# Shaping a minibinder around the tryptophan of a coral thioredoxin-like protein

A tryptophan sits in a loop just ahead of the Cys-Gly-Pro-Cys motif of the target, a thioredoxin-like protein from Acroporidae. A 65-residue minibinder lays its first two helices against this site. All structures and outcomes here are computed, and none is measured.

Target sequence: MAKGEIQSVKAFNDLLESSGEKLVVIDFYAEWCGPCRSVAPKLERMASEFPDVVFGKVNIENAKEVATIFTISSIPHFKLFKNKKEVSDIMGSNEANLKELIIAWKDVNVRTERPSLQRQTKLKD

Starting binder: QISIEEFLAKKGEPFMDYYRYVKRNGGSEEKLEEMLESFAEFARDYFNEEEVEEIMSRIRKELNQ

The two are predicted to dock like this:
């Protein structure tokens, strides 16, 4: 439960909505992906280190609709969102590079305009 | 404890769907082969070398059309 697993487009949109102005980091992964498994404990430590950042994860095989919307064709892939907009991403398992991105974006003001998902993830407002 | 057939159904089929997706989206032959090698290594958590070889032969045959 505390792992932040996202299994549907609705759950994804709900997470972005409930996160407010906080930076949201989404880890796109699969069980067979060795580098994904190696970085997982480091992400848990980062979640503790950055309590004002929301961490979630998407198993690309279980939540195919979400992975397809974002065109995830390489894993691990991390996407960063703020105010429902994708602000950055990084592919690969380099923890230090991800951490630098988190530090760079966690306190940046991002204007709220439209949902950051580009396809059928549209919220009803 | 998990059978080969159950493993293929629960882990193999979703992997093959993603493999096909990556291929359709311009994944290089090199990238696709890396994915197959990663899946083989994952299968070694469950099966001996002979069984993994059989699993991967079946997967490659299925993906070859």
């Amino acid at each position: 439960m505390a792992k932040g697993e996202i299994q549907s487009v609705k759950a994804f949109n709900d997470l972005l909505e409930s996160s407010g102005e906080k930076l949201v980091v989404i880890d796109f992964y699969a069980e067979w992906c060795g580098p994904c498994r190696s970085v997982a404990p480091k992400l848990e430590r980062m979640a503790s280190e950055f309590p004002d950042v929301v961490f979630g994860k998407v198993n690309i095989e279980n939540a195919k609709e979400v992975a397809t919307i974002f065109t995830i064709s390489s894993i691990p892939h991390f996407k960063l969102f703020k105010n429902k907009k994708e602000v950055s991403d990084i592919m690969g398992s380099n923890e230090a590079n991800l951490k630098e991105l988190i530090i760079a974006w966690k306190d940046v003001n991002v204007r709220t305009e439209r949902p950051s998902l580009q396809r059928q993830t549209k919220l009803k407002d | 404890q998990i059978s080969i057939e159950e493993f293929l159904a629960k882990k193999g089929e979703p992997f093959m769907d993603y493999y096909r997706y990556v291929k359709r989206n311009g994944g290089s032959e090199e990238k696709l082969e890396e994915m197959l090698e990663s899946f083989a290594e994952f299968a070694r958590d469950y099966f001996n070398e002979e069984e993994v070889e059989e699993i991967m032969s079946r997967i490659r045959k299925e993906l070859n059309q």

The binder's F15, Y18, M35, S38, F39 and F42 surround the tryptophan, target W32. Nearby, binder K11, D17 and D45 form salt bridges with target E31, K64 and R37, respectively. Each step modifies the baseline, the best design so far, and all substitutions are in the binder.

## Step 1: N25Y and K31L

Together, N25Y and K31L rank far worse, with no reliable placement on the target. N25 only grazes target T71, whereas K31 hydrogen-bonds to target S74. Leucine's side chain cannot make that bond, though either substitution could be responsible.

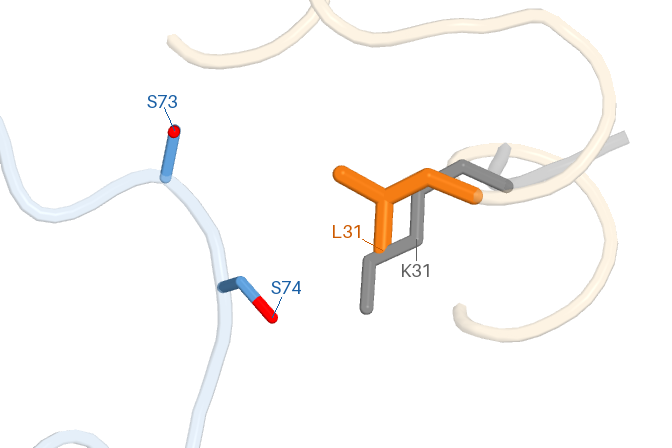
K31L beside target S73 and S74, with the old side chain gray, the new one orange and target residues blue. The close-ups each come from a single predicted structure, whose polar contacts are dashed; the discussion ignores those that don't recur across predictions.

## Step 2: S38D and F39L

S38D with F39L is predicted to be highly damaging, leaving the binding mode uncertain. Both original residues touch target W32 from helix 2. Leucine removes an aromatic face and aspartate adds a charge, and their effects are not separated here.

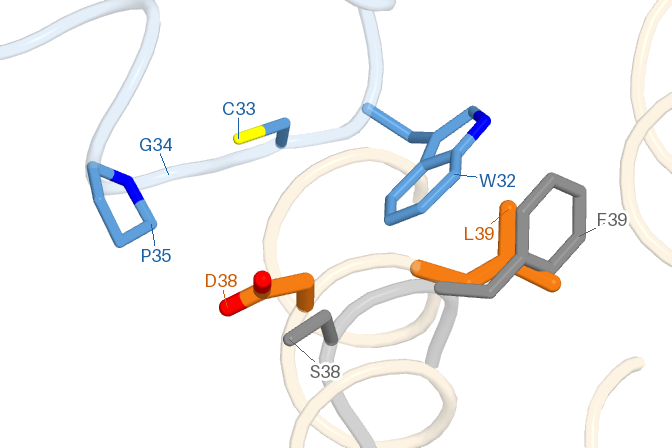
S38D and F39L near target W32, C33, G34 and P35.

## Step 3: F42Y and D45E

F42Y and D45E are predicted to boost binding, and both enter the baseline. Y42 keeps the ring's contact with target E31 and W32 and adds a hydrogen bond to E31. The longer E45 preserves the salt bridge to target R37. Either the new hydroxyl or the extra reach may contribute.

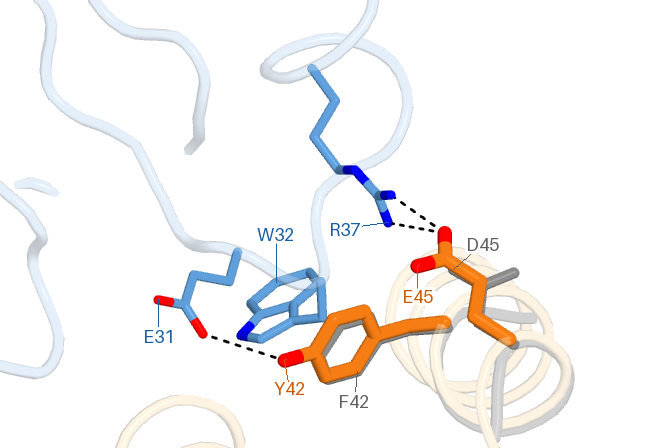
F42Y and D45E with target E31, W32 and R37.

## Step 4: K11D

K11D alone ranks far worse, and the complex is no longer dependably predicted. The helix 1 lysine pairs with target E31. Aspartate breaks that pair and probably repels the glutamate.

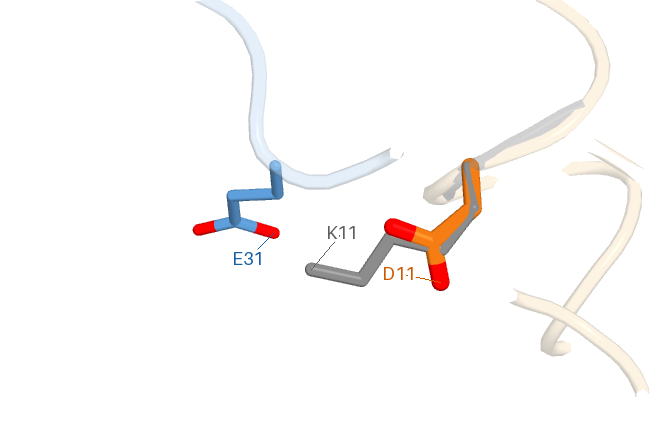
K11D, laid onto the baseline pose, with target E31.

## Step 5: K11E and S38T

Combining K11E with S38T is predicted to diminish binding sharply, and no clear arrangement emerges. An acid again faces target E31, which could be explanation enough. The effect of threonine's extra methyl beside target W32 remains unknown.

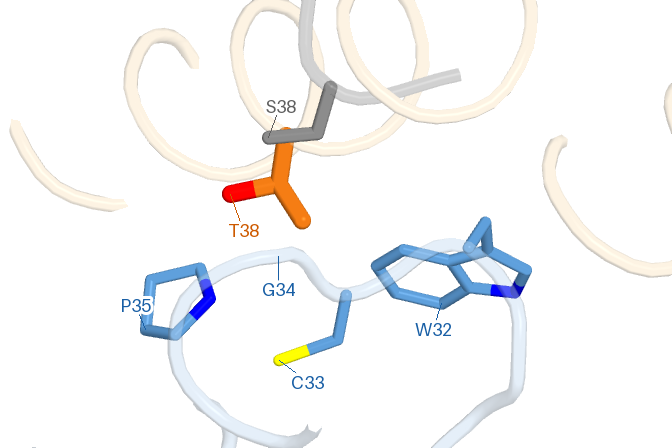
S38T near target W32, C33, G34 and P35.

## Step 6: K11V, N25P and Y42H

K11V, N25P and Y42H together rank far worse, without a credible docked structure. Valine cannot form the salt bridge to target E31, histidine shortens the side chain lying against E31 and W32, and proline may distort helix 1.

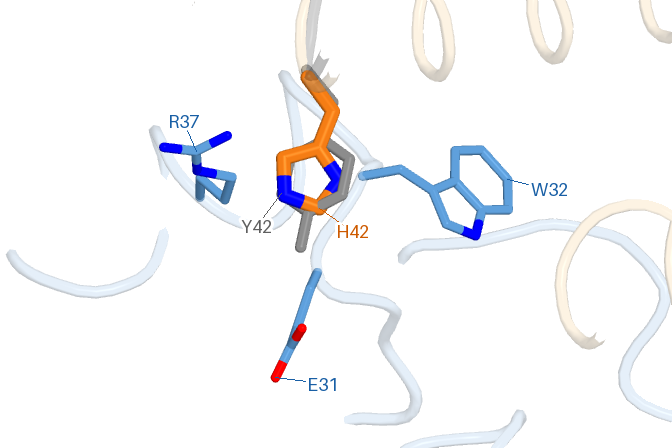
Y42H, laid onto the baseline pose, with target E31, W32 and R37.

## Step 7: P14K, F15M and F39W

The combination of P14K, F15M and F39W ranks worse. K14 still rests on target E61 and gains a hydrogen bond to target N62. M15 keeps the backbone bond to E61, and both M15 and W39 touch target W32. These contacts do not explain the decline.

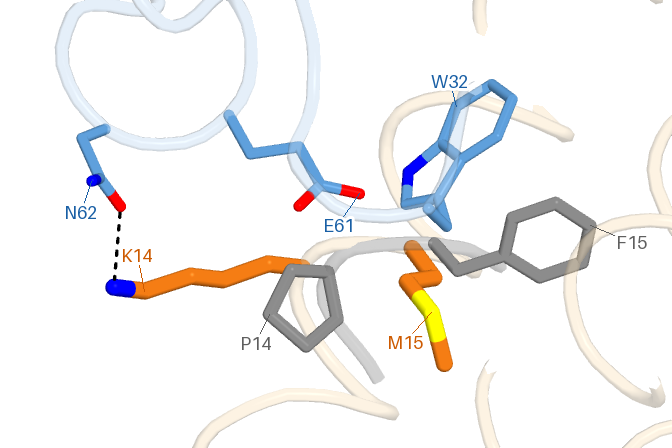
F15M and P14K with target W32, E61 and N62.

## Step 8: K11Y and F15K

K11Y with F15K is predicted to be severely damaging, and the binder's position becomes uncertain. Tyrosine removes the charge paired with target E31, while lysine replaces a hydrophobic ring against target W32 with a flexible, charged chain.

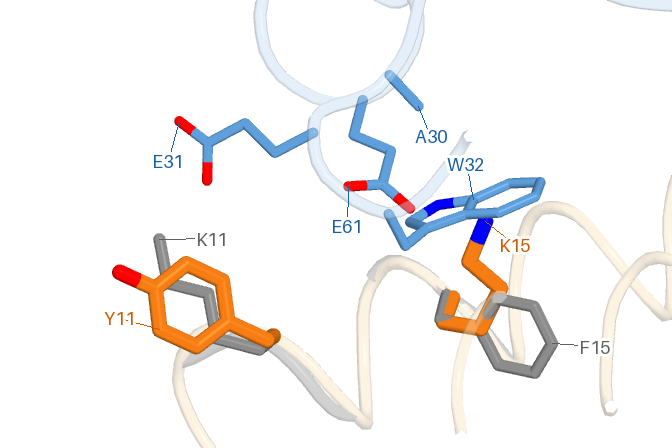
F15K and K11Y, laid onto the baseline pose, with target A30, E31, W32 and E61.

## Step 9: F15M and Y42N

F15M and Y42N rank far below the baseline, yielding no trustworthy complex. Both remove rings from target W32. Since a design carrying M15 still docks in step 7, suspicion falls on the short asparagine, although it is not tested alone.

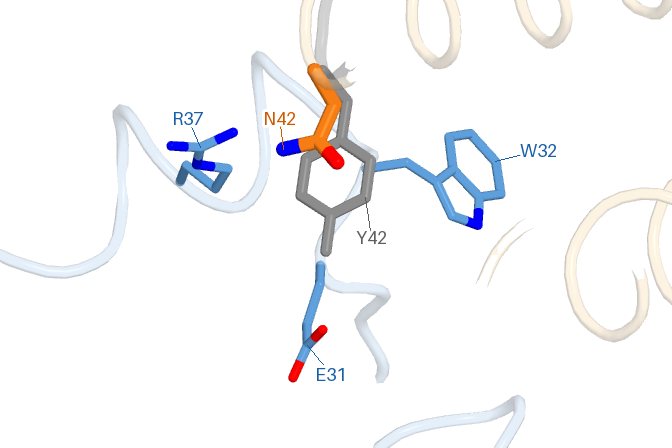
Y42N, laid onto the baseline pose, with target E31, W32 and R37.

## Step 10: E45A

By itself, E45A is predicted to diminish binding greatly, leaving no well-defined interface. Alanine cannot pair with target R37, which suggests that this helix 2 salt bridge helps hold the binder in place.

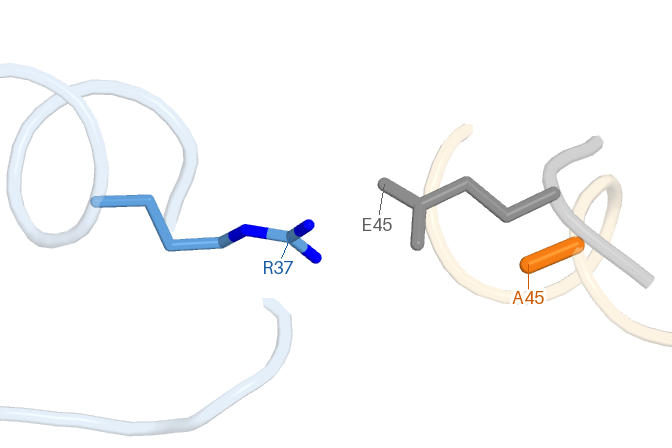
E45A beside target R37.

## Step 11: P14Y and K31S

The pair P14Y and K31S ranks far worse and cannot be placed with confidence. Tyrosine may crowd the spot where compact P14 meets target E61, and serine may be too short to reach target S74.

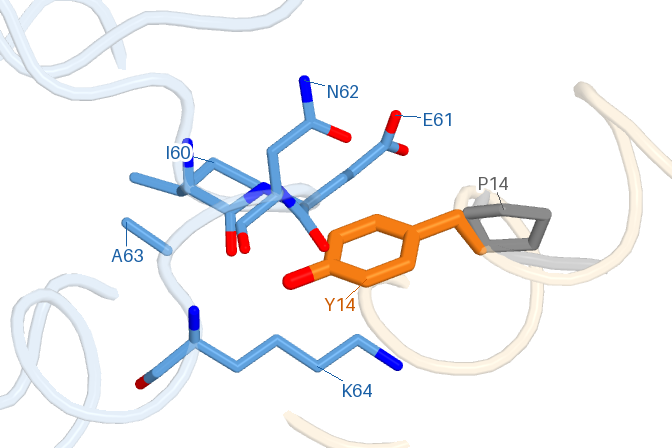
P14Y, laid onto the baseline pose, with target I60, E61, N62, A63 and K64.

## Step 12: K11R, D17E and E45I

K11R, D17E and E45I are jointly predicted to be very damaging, with the binding mode unresolved. The first two conserve the charges facing target E31 and K64. Isoleucine removes the acid facing target R37, making it the likeliest cause in light of step 10.

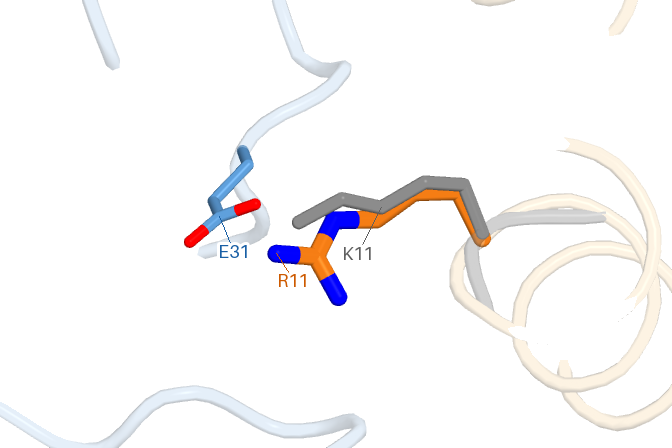
K11R, laid onto the baseline pose, with target E31.

## Step 13: K31Y

K31Y is predicted to boost binding substantially and joins the baseline. This helix 2 residue still lies against target S74, but trades its hydrogen bond to that serine for one to the backbone of target I75. A rigid ring with a polar tip plausibly suits this loop better than flexible lysine. The leucine and serine tried earlier lack that combination.

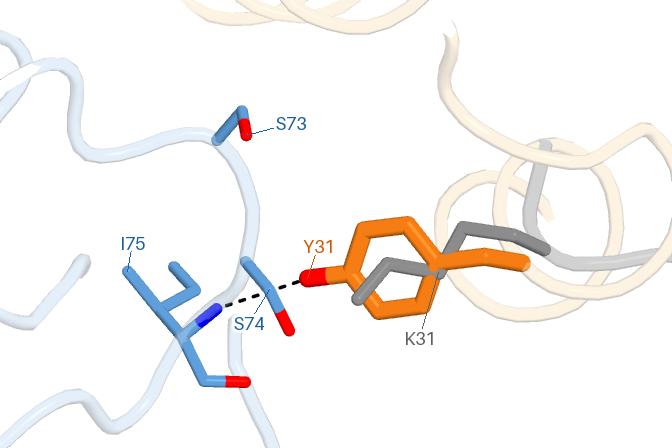
K31Y with target S73, S74 and I75.

## Step 14: E37D and E53R

E37D and E53R are predicted to be tolerated, ranking about level with the baseline, which stays unchanged. These positions, in helices 2 and 3, make no persistent target contact before or after, which probably explains why even a charge reversal matters little.

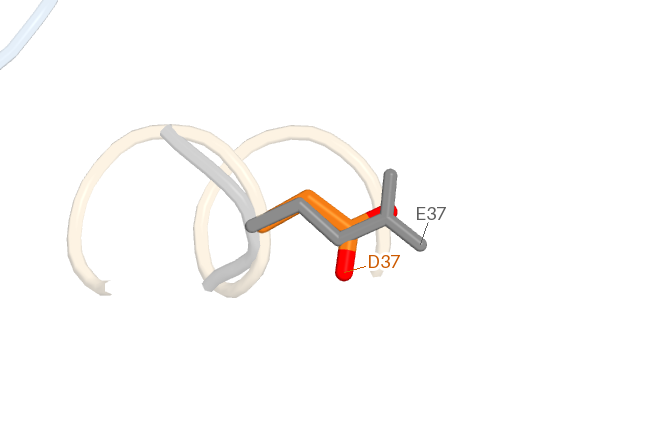
E37D, with no target residue close enough to be drawn.

## Step 15: M35I

M35I ranks worse. Isoleucine still touches target W32, but binder Y18 loses its hydrogen bond to the backbone of target I72. A β-branched side chain may fit less easily than methionine and shift the neighbouring packing.

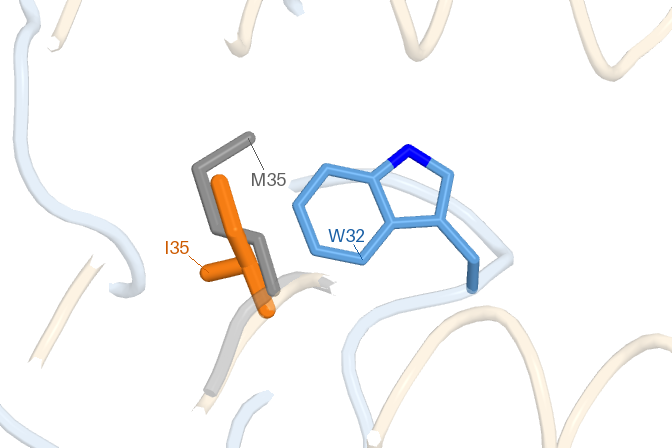
M35I beside target W32.

## Step 16: F15A

F15A is predicted to be strongly damaging. Alanine retains both a contact with target W32 and the backbone hydrogen bond to target E61. A methyl covers far less surface than a phenyl ring, so the likely loss is in the extent of packing.

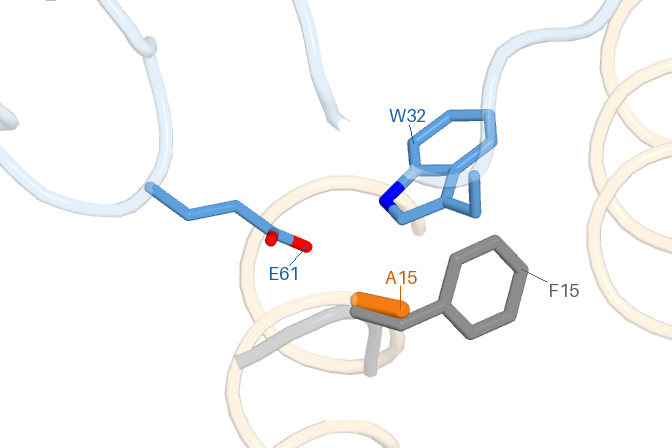
F15A with target W32 and E61.

## Step 17: D17K and Y18W

D17K with Y18W ranks far worse, and no convincing complex forms. Lysine puts a like charge opposite target K64. In the baseline, Y18 nestles among target W32, I60, I72, S73 and I75 and hydrogen-bonds to the backbone of I72 and S74. Tryptophan is bulkier and lacks its hydroxyl, so either change could be at fault.

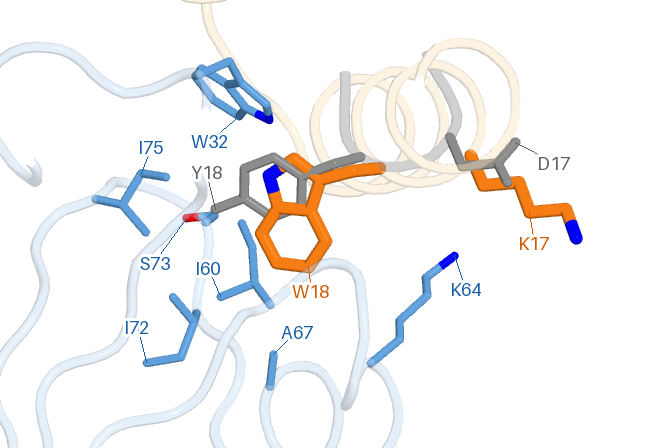
Y18W and D17K with target W32, I60, K64, A67, I72, S73 and I75.

## Step 18: D17E, S38D and V52A

D17E, S38D and V52A are together predicted to be advantageous, and all are kept. E17 maintains the salt bridge to target K64 and now also packs against it. D38 touches target W32 as serine did, and A52 in helix 3, like the valine, makes no lasting target contact. Credit cannot be divided, but accepting D38 and E17 here casts more suspicion on their partners in steps 2 and 12.

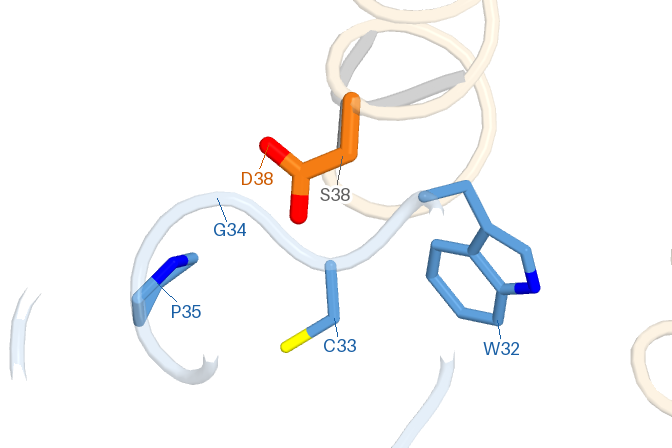
S38D near target W32, C33, G34 and P35.

## What the predictions favor

The best design carries D17E, K31Y, S38D, F42Y, D45E and V52A. It ranks far better than the start, and its interface is predicted with confidence.

Final binder: QISIEEFLAKKGEPFMEYYRYVKRNGGSEEYLEEMLEDFAEYAREYFNEEEAEEIMSRIRKELNQ

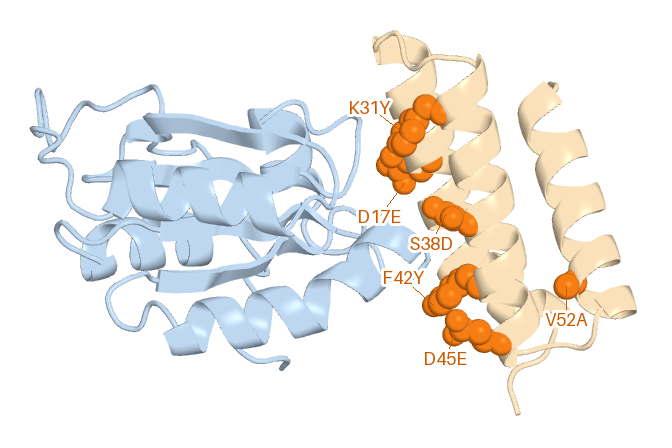
The final complex, with the target pale blue, the binder pale orange and side chains that differ from the start as orange spheres.

The predictions favor a largely aromatic cradle for target W32, built from binder F15, Y18, F39 and Y42 and completed by unbranched M35. Position 38 accommodates serine or aspartate. Tyrosines suit places where a ring can pack while its hydroxyl finds a partner: Y18 and Y31 at the backbone of the target loop from I72 to I75, and Y42 at target E31. Binder Y21 and V22 add packing on target S73, and P14 on target E61.

Around this core, the models favor complementary charges, with binder K11 facing target E31, E17 facing K64 and E45 facing R37. The clearest things to avoid, each tested alone, are an acid at binder position 11, loss of the acid at 45, a tiny side chain at 15 and isoleucine at 35. Replacing Y18, F39 or Y42 also looks unfavorable, though that evidence comes only from combined substitutions.